# Shaping a minibinder for a hemerythrin domain protein

The target is a hemerythrin domain-containing protein from a Peptococcaceae bacterium, possibly one domain of a longer chain.

Target sequence: MIKALLQPELVVNNSELIRKNLSKLMGKLTVHLAAEDEVLYPELLRHDDGKVVQTAQKYLQELGDIKERFSAYCSKWAVAPLIKNKPEEFIKETVELFRTLGKRIDLEEKELYRLADSL

The site is an almost entirely helical surface that mixes hydrophobic and charged side chains. The binder, 63 residues long, lays two helices against it.

Starting binder: SSEELLDMFESFERKLEEGKKRRKERARKSSNPRLKFLSRLLAKITEKAIEEISEMIKILFPN

Predicted complex (target, then binder):
């Protein structure tokens, strides 16, 4: 079995295609985060059960931190043509960001939307 | 490392696929109109994000 390995040359040689695709992906994720801010959290914060409200406030604070990291990442890698110059840094920061986003998706599916279902 | 990046994108794509399925289920079951709408919106956004992740994997790991 041959594992697919990322070659630094592929990142450099395809840096604009990567950036454009990344920009599209980050745009979709931006809309996701906005929908949580605009729809989900206002509904949870109006809940009669104070425990639900406390939990929602905690998750909303964590979302703010994620949004800041997400925005900084986008400005650095999705807007500016920096990937070609710093492919190793791109790889490292991308793994770190998507690890954080993955944990957020787990939270949404296991806990946050279960709270929302109680509305 | 590049192995970590591939593993992370594949894991992220799997999480998005599972999330899409659950959001469609919630859209069917929910009696709250605003949350029903949210679930439908998020399922559509997730489907598009899955397409972008799949394309990113093809670009970065073309075999």
């Amino acid at each position: 079995m041959i594992k697919a390995l990322l070659q630094p040359e592929l990142v450099v040689n395809n840096s604009e295609l990567i950036r454009k695709n990344l920009s599209k992906l980050m745009g979709k994720l931006t809309v996701h985060l906005a929908a949580e801010d605009e729809v989900l959290y206002p509904e949870l914060l109006r809940h009669d059960d104070g425990k639900v409200v406390q939990t929602a406030q905690k998750y909303l604070q964590e979302l703010g931190d994620i949004k800041e990291r997400f925005s900084a990442y986008c400005s650095k890698w999705a807007v500016a043509p920096l990937i070609k110059n710093k492919p190793e840094e791109f790889i490292k920061e991308t793994v770190e960001l998507f690890r954080t986003l993955g944990k957020r998706i787990d939270l949404e599916e296991k806990e946050l939307y279960r709270l929302a279902d109680s509305l | 490392s590049s192995e970590e990046l591939l593993d992370m994108f594949e894991s992220f794509e799997r999480k998005l696929e599972e999330g899409k399925k659950r959001r469609k289920e919630r859209a069917r079951k929910s009696s709250n109109p605003r949350l029903k709408f949210l679930s439908r919106l998020l399922a559509k956004i997730t489907e598009k994000a899955i397409e972008e992740i799949s394309e990113m994997i093809k670009i970065l790991f073309p075999n």

Every structure here is a computed model, and every binding outcome is a prediction drawn from such models. Each mutant is made from, and compared with, the current lead, meaning the best design so far. Swaps always refer to the binder.

## 1. Leu35Ile + Ile45Val

Should Leu35Ile + Ile45Val bind worse than the starting design? No, it is predicted to bind about as well. Both swaps keep hydrophobic side chains on helix 2. Ile35 holds the target's Leu119 but lets go of Ala116, while the shorter Val45 still reaches the target's Lys28 and Val31. The starting design remains the lead.

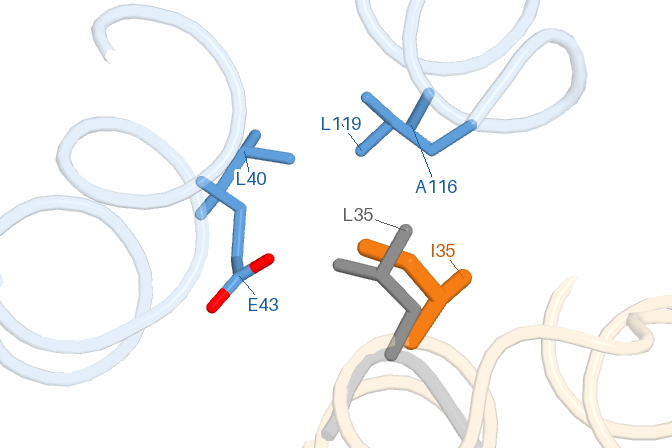
Leu35Ile near target Ala116 and Leu119, with the old side chain gray, the new one orange and target residues blue. The close-ups each come from a single predicted structure, whose polar contacts are dashed; the text counts only contacts that most of the models share.

## 2. Gly19Arg + Leu35Pro + Phe61Trp

Does Gly19Arg + Leu35Pro + Phe61Trp hold the target more tightly? Seemingly not: predicted binding is far worse, and the model cannot place the binder reliably. Originally, Gly19 grazes the target's Glu109, Leu35 meets its Ala116 and Leu119, and the loop residue Phe61 rests on its Leu6. Proline may disrupt helix 2, or either larger side chain may crowd the interface.

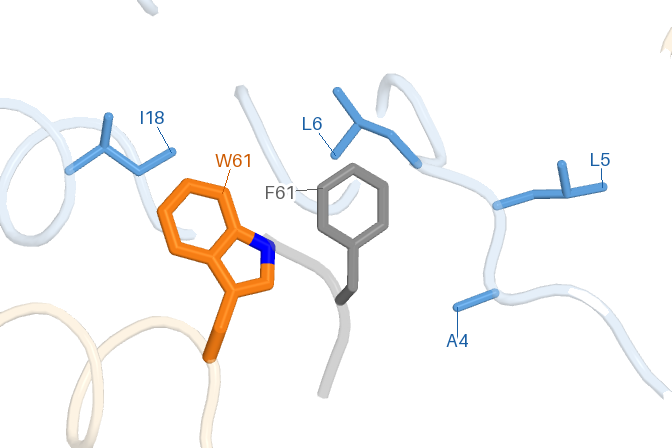
Phe61Trp near target Leu5 and Leu6, with the mutant laid onto the earlier pose.

## 3. Glu4Trp + Arg22His

What does Glu4Trp + Arg22His do to the strength of the complex? Nothing notable, in the prediction. On helix 1, Glu4 only brushes the target's Val95 and Arg99, and Trp4 leans on the target's Ala4 instead. His22 keeps arginine's contact with target Glu109 and adds a hydrogen bond. These new contacts bring no net gain, so the lead stays.

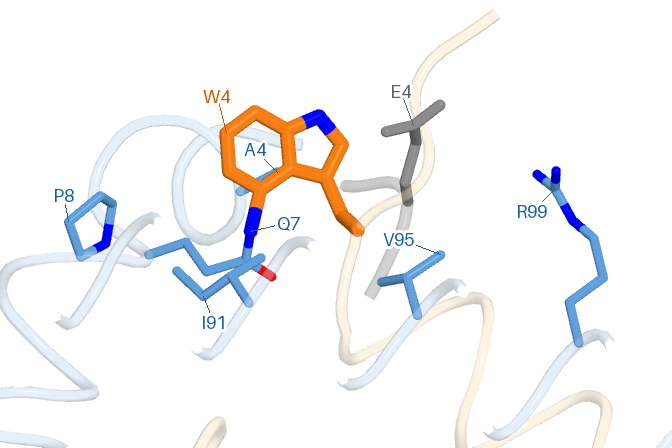
Glu4Trp near target Ala4, Val95 and Arg99.

## 4. Ile59Thr + Leu60Lys

Is Ile59Thr + Leu60Lys worth making? Probably not; binding is predicted to fall sharply. At the end of helix 2, Ile59 covers the target's Leu17, Ile18 and Asn21, and Leu60 its Leu6 and Ile18. Neither replacement keeps a lasting contact, and the binder shifts. Polar side chains appear poorly suited to this largely hydrophobic patch.

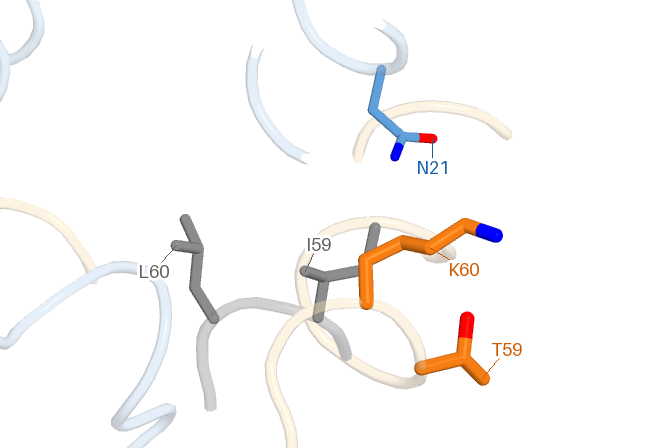
Ile59Thr + Leu60Lys near target Asn21, with the old binder laid onto the new pose.

## 5. Arg22Glu + Leu60Tyr

What happens to binding with Arg22Glu + Leu60Tyr? It is predicted to decrease greatly. Glu22 still touches the target's Glu109, now pairing like charges, and the binder's Arg26 loses its salt bridge there. Tyr60 leaves target Leu6 and forms hydrogen bonds to Asn21 and the backbone of Leu17 and Ile18, while the binder's Glu52 and Glu55 lose that asparagine. Repulsion, displacement or both could be responsible.

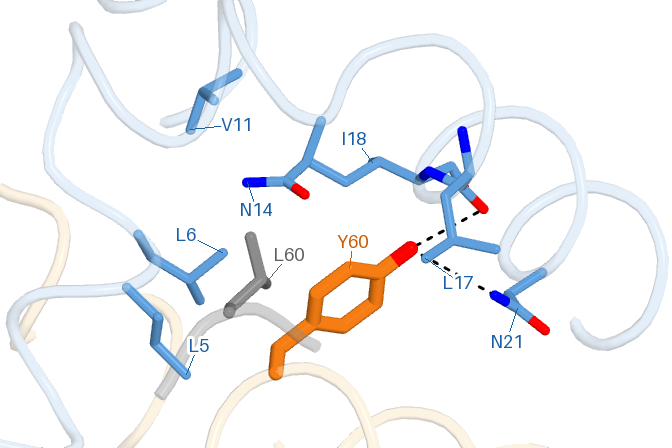
Leu60Tyr near target Leu17, Ile18 and Asn21.

## 6. Lys15Glu + Arg34His + Leu42Arg

Should Lys15Glu + Arg34His + Leu42Arg bind worse than the current lead? Yes, far worse by prediction, with no dependable binding arrangement. In the lead, Lys15 and Arg34 form salt bridges with the target's Asp106 and Glu43, and Leu42 lies against its His32. The swaps put an acid beside an acid, remove a positive charge and add one at a packing position. Their separate costs are unknown.

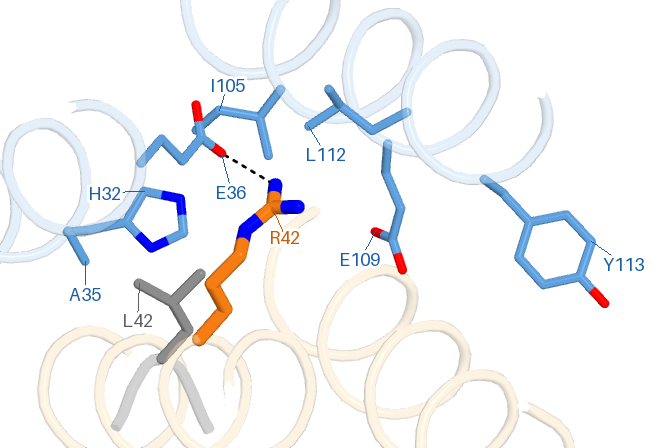
Leu42Arg near target His32, Ala35 and Glu36.

## 7. Leu38Tyr + Ala49Tyr + Glu52Trp

Does Leu38Tyr + Ala49Tyr + Glu52Trp grip the target more tightly? Seemingly not; its modelled grip loosens. Tyr38 keeps leucine's contacts and hydrogen-bonds to target Tyr113. Tyr49 reaches the target's Leu29 and His32, beyond alanine's range, and Trp52 trades a salt bridge with target Lys28 for broader packing. Meanwhile the binder's Phe9, Lys15 and Leu16 each lose a contact, suggesting that bulk on helix 2 unseats helix 1.

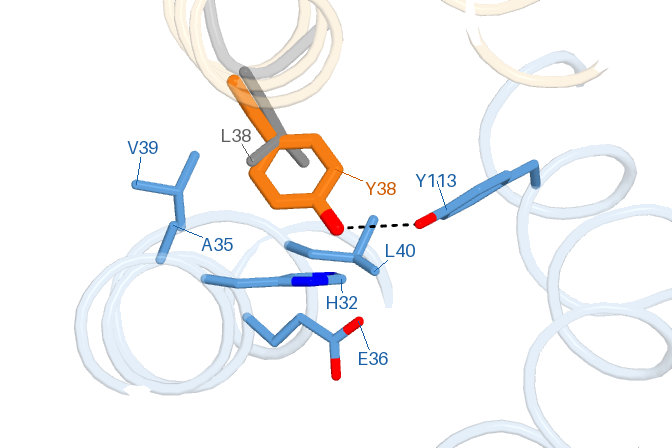
Leu38Tyr near target Val39, Leu40 and Tyr113.

## 8. Ile53Met + Ile59Val

How does Ile53Met + Ile59Val affect the strength of the complex? The prediction hardly moves. Met53 keeps the target's Leu25 and extends to Phe98, while Val59 retains isoleucine's partners, target Leu17, Ile18 and Asn21. Both positions seem to tolerate these modest hydrophobic exchanges, but neither is carried forward.

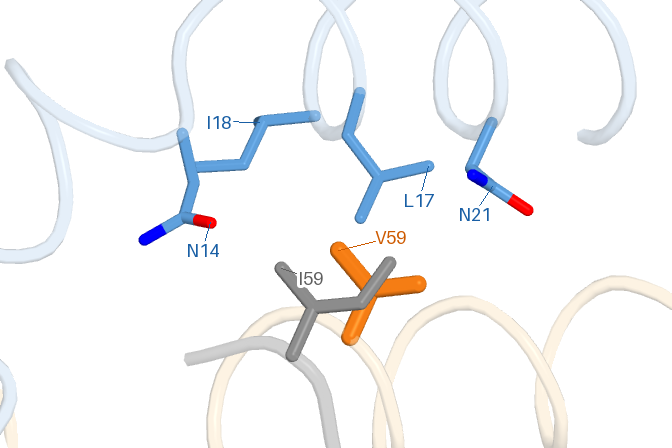
Ile59Val near target Leu17, Ile18 and Asn21.

## 9. Phe12Gln + Leu16Lys

Would Phe12Gln + Leu16Lys be worthwhile? Probably not; predicted binding drops steeply, and no convincing complex emerges. In the lead, Phe12 sits among the target's Phe98, Leu101, Gly102 and Ile105, with Leu16 also on Ile105. Polar replacements would have to shed water against a surface offering little in return, which likely undermines helix 1's hydrophobic anchor.

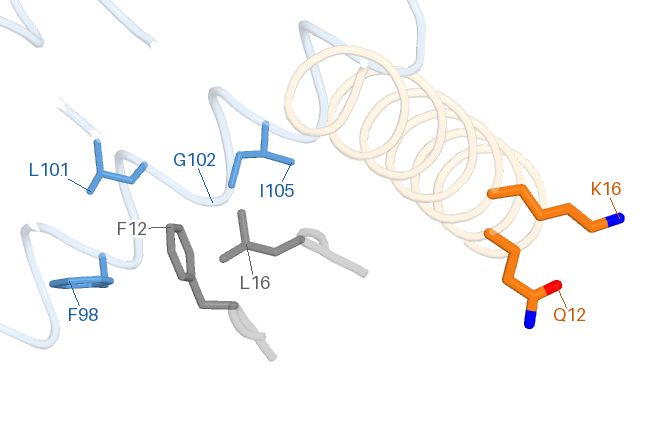
Phe12Gln + Leu16Lys near target Phe98, Leu101 and Ile105, with the mutant laid onto the earlier pose.

## 10. Lys15Val + Ile59Trp

If Lys15Val + Ile59Trp goes in, what happens to binding? It is expected to stay put. Val15 gives up the salt bridge to target Asp106 but adds packing on Ile105. Trp59 touches only the target's Leu17, leaving Ile18 and Asn21. The swaps may each be neutral or may cancel out, and the lead is unchanged.

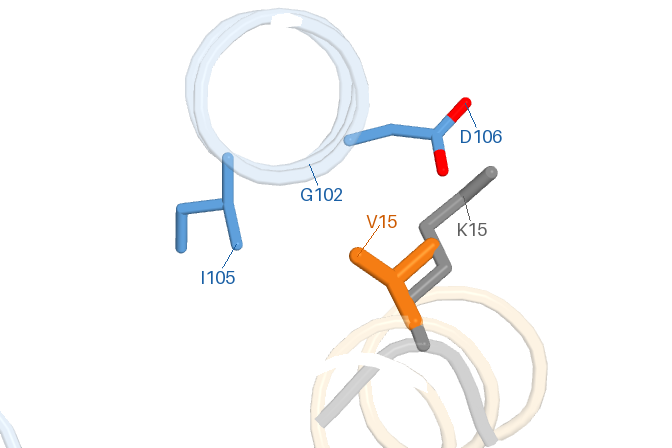
Lys15Val near target Gly102, Ile105 and Asp106.

## 11. Leu5Lys + Leu38Arg + Leu42Phe

Is Leu5Lys + Leu38Arg + Leu42Phe a weaker binder than the current lead? Yes, according to the prediction. Lys5 brings charge to the target's hydrophobic Ile91 and Val95. Arg38 gains a salt bridge to target Glu38 but abandons Ala35, Leu40 and Tyr113, and Phe42 moves from the target's His32 to Val31 and Ala35. Lost packing, plus salt bridges broken elsewhere, plausibly outweighs the new charge pairs.

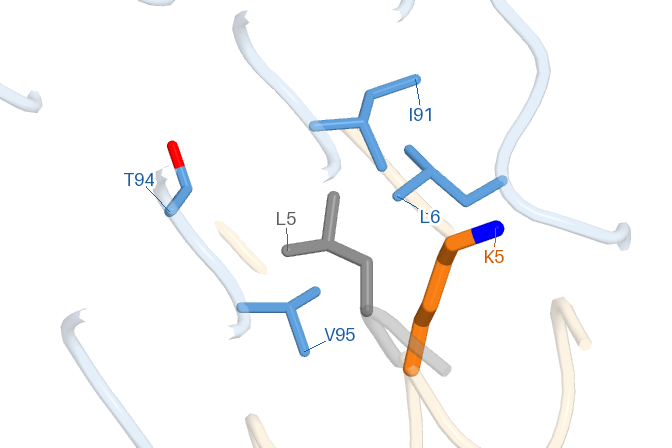
Lys5 in place of Leu5 (Leu5Lys), near target Ile91, Thr94 and Val95.

## 12. Met8Glu + Gly19Ala

Does Met8Glu + Gly19Ala hold on more firmly? Seemingly yes; binding is predicted to improve. Met8 lay on the target's Val95 and Phe98, whereas Glu8 forms a salt bridge with its Arg99. Ala19 settles against target Glu109, which glycine only grazed, and alanine generally favors a helix more than glycine does. Either could help, and both enter the new lead.

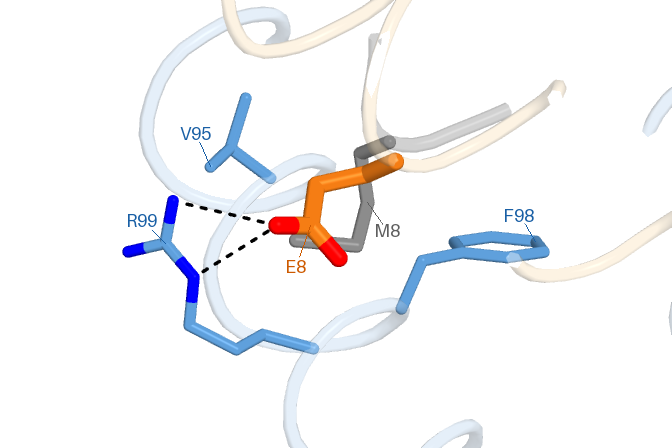
Met8Glu near target Val95, Phe98 and Arg99.

## 13. Glu8Tyr + Ile53Ser

What does Glu8Tyr + Ile53Ser do to the complex? It greatly weakens it in the model. Tyr8 lies against the target's Val95 and Arg99 but cannot form glutamate's salt bridge. Ser53 loses isoleucine's light touch on target Leu25 and Phe98. Removing a charge pair and a hydrophobic side chain together probably accounts for the drop.

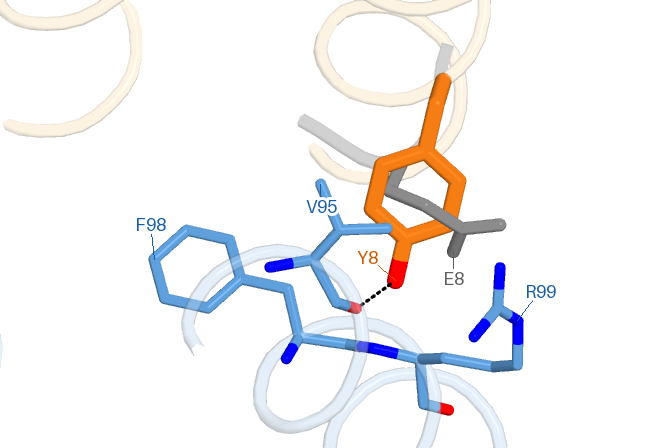
Glu8Tyr near target Val95 and Arg99.

## 14. Lys15Met + Ile45Met + Glu52Thr

Is there any advantage in Lys15Met + Ile45Met + Glu52Thr? Probably not; a large fall in binding is predicted. Met15 and Thr52 forfeit salt bridges to the target's Asp106 and Lys28, respectively. Met45 also leaves that lysine and only skims target Val31 and His32, where isoleucine packed. Thinner coverage around target Lys28 is one possible cause.

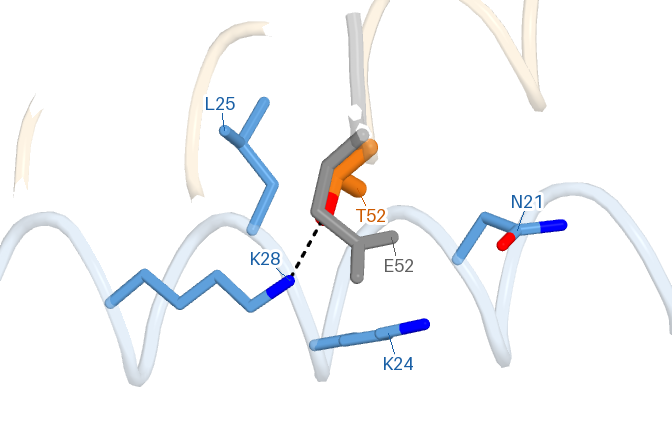
Glu52Thr near target Lys24, Leu25 and Lys28.

## 15. Lys48Glu + Glu52Ala

How does binding respond to Lys48Glu + Glu52Ala? It is predicted to increase. Lys48 faced the target's Lys28, positive against positive. Glu48 makes a salt bridge there, taking over from Glu52 one helical turn away, while Ala52 still fits against target Lys24 and Leu25. Unlike the previous mutant, this one keeps an acidic partner for that lysine, which may explain the difference. Both swaps join the lead.

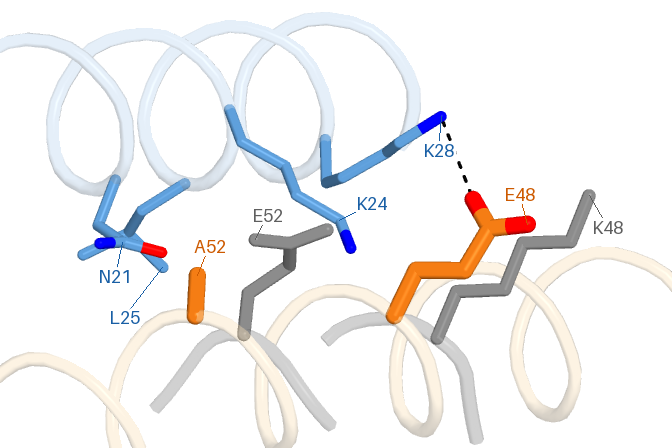
Lys48Glu + Glu52Ala near target Lys24, Leu25 and Lys28.

## 16. Glu51Arg + Ile59Leu

Should Glu51Arg + Ile59Leu bind less well than the current lead? Yes, weaker binding is expected. Glu51 pairs with the target's Lys24, whereas the positive Arg51 finds no stable partner. Leu59 keeps target Leu17 and Ile18 but loses Asn14. Since position 59 has accepted other hydrophobic residues, the charge reversal is the likelier cause, though it is not tested alone.

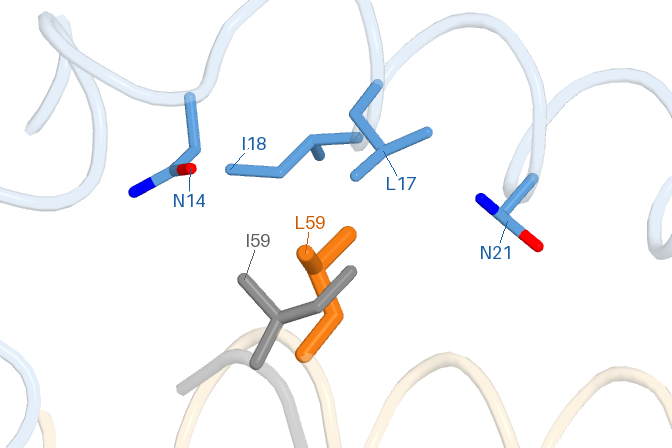
Ile59Leu near target Asn14, Leu17 and Ile18.

## 17. Lys15Val + Leu35Ile + Ile45Val

Does Lys15Val + Leu35Ile + Ile45Val hold the target more tightly? Apparently so, in the prediction. Val15 exchanges the salt bridge with target Asp106 for contact with Ile105. Ile35 keeps target Leu119 while losing Ala116, Val45 keeps target Lys28 and Val31, and the binder's Arg23 gains a hydrogen bond to target His32.

All three swaps appeared in neutral mutants of the starting design, so their benefit may depend on the combination or the changed background; the contacts do not settle it. All three are carried forward.

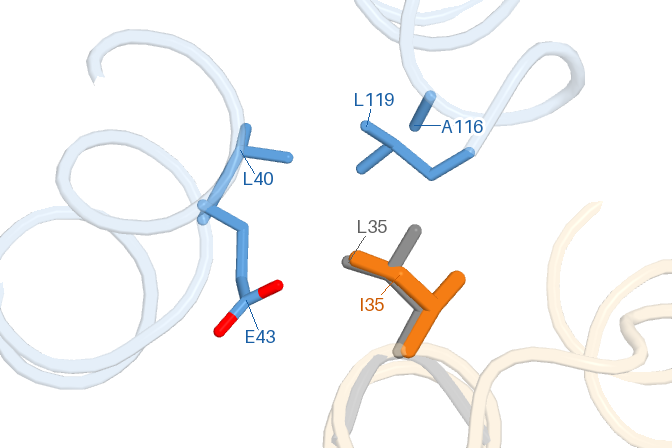
Leu35Ile near target Ala116 and Leu119.

## 18. Glu18Asn + Arg34Ala

What does Glu18Asn + Arg34Ala do to binding strength? Very little, the model suggests. Position 18 has no persistent target contact either way. Ala34 still touches the target's Glu43 without arginine's salt bridge, so that charge pair appears dispensable here. The current lead stands.

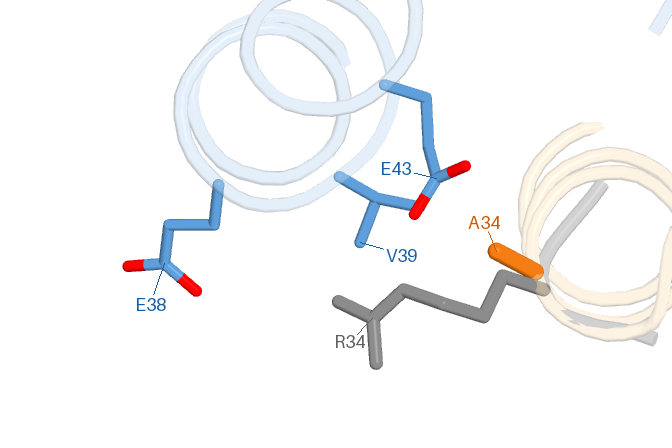
Arg34Ala near target Glu43.

## 19. Val15Ile + Glu51Asp

Is Val15Ile + Glu51Asp worth adopting? Probably not; binding is predicted to fall. Ile15 keeps the target's Gly102 and Ile105 and also reaches Asp106. Asp51 retains the negative charge but loses the salt bridge to target Lys24, presumably because it is shorter. Both mutants that break this pair fare worse, although each carries a second swap.

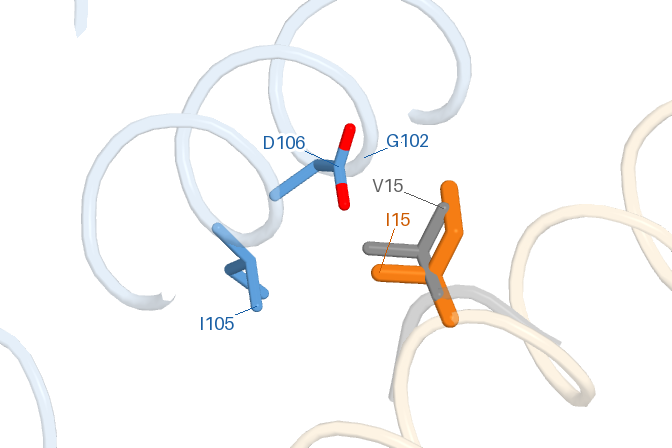
Val15Ile near target Gly102, Ile105 and Asp106.

## The resulting design

The best design is mutant 17, carrying Met8Glu + Lys15Val + Gly19Ala + Leu35Ile + Ile45Val + Lys48Glu + Glu52Ala. It is predicted to bind far better than the start, with a confidently modelled interface.

Final binder: SSEELLDEFESFERVLEEAKKRRKERARKSSNPRIKFLSRLLAKVTEEAIEAISEMIKILFPN

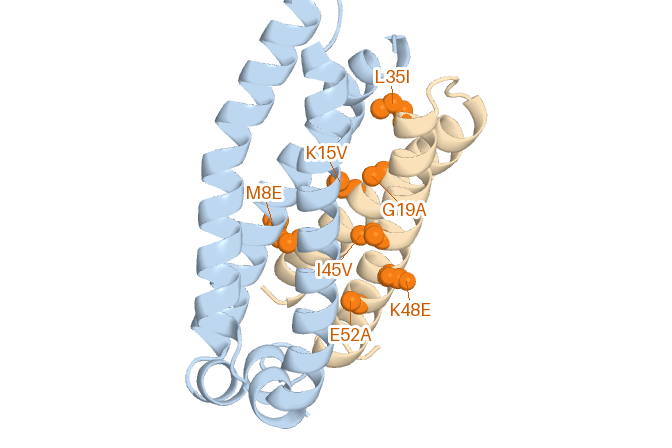
The whole final complex, with the target pale blue, the binder pale orange and side chains that differ from the start as orange spheres.

## What this target wants

The predictions favor hydrophobic contacts along both binder helices. On helix 1, Phe9 and Phe12 cover the region around target Phe98, with compact Val15 against target Ile105. On helix 2, Leu38, Leu42, Val45, Ile53, Met56, Ile59 and Leu60 form a nonpolar stripe. Alanine suits binder positions 19 and 52 in the combinations tried.

The favored charges complement the target's: binder Glu8 meets target Arg99, Glu48 meets Lys28, and Glu51, with glutamate's full reach, meets Lys24. The binder's Arg23 and Arg26 pair with target Glu109, while the salt bridges from binder positions 15 and 34 appear optional.

The models argue against polar residues at binder pairs 12 and 16 or 59 and 60, like charges facing each other, proline within a helix, and several large aromatics added to helix 2 at once. Because the swaps come in groups, these preferences are inferences, and extra contacts alone do not guarantee better predicted binding.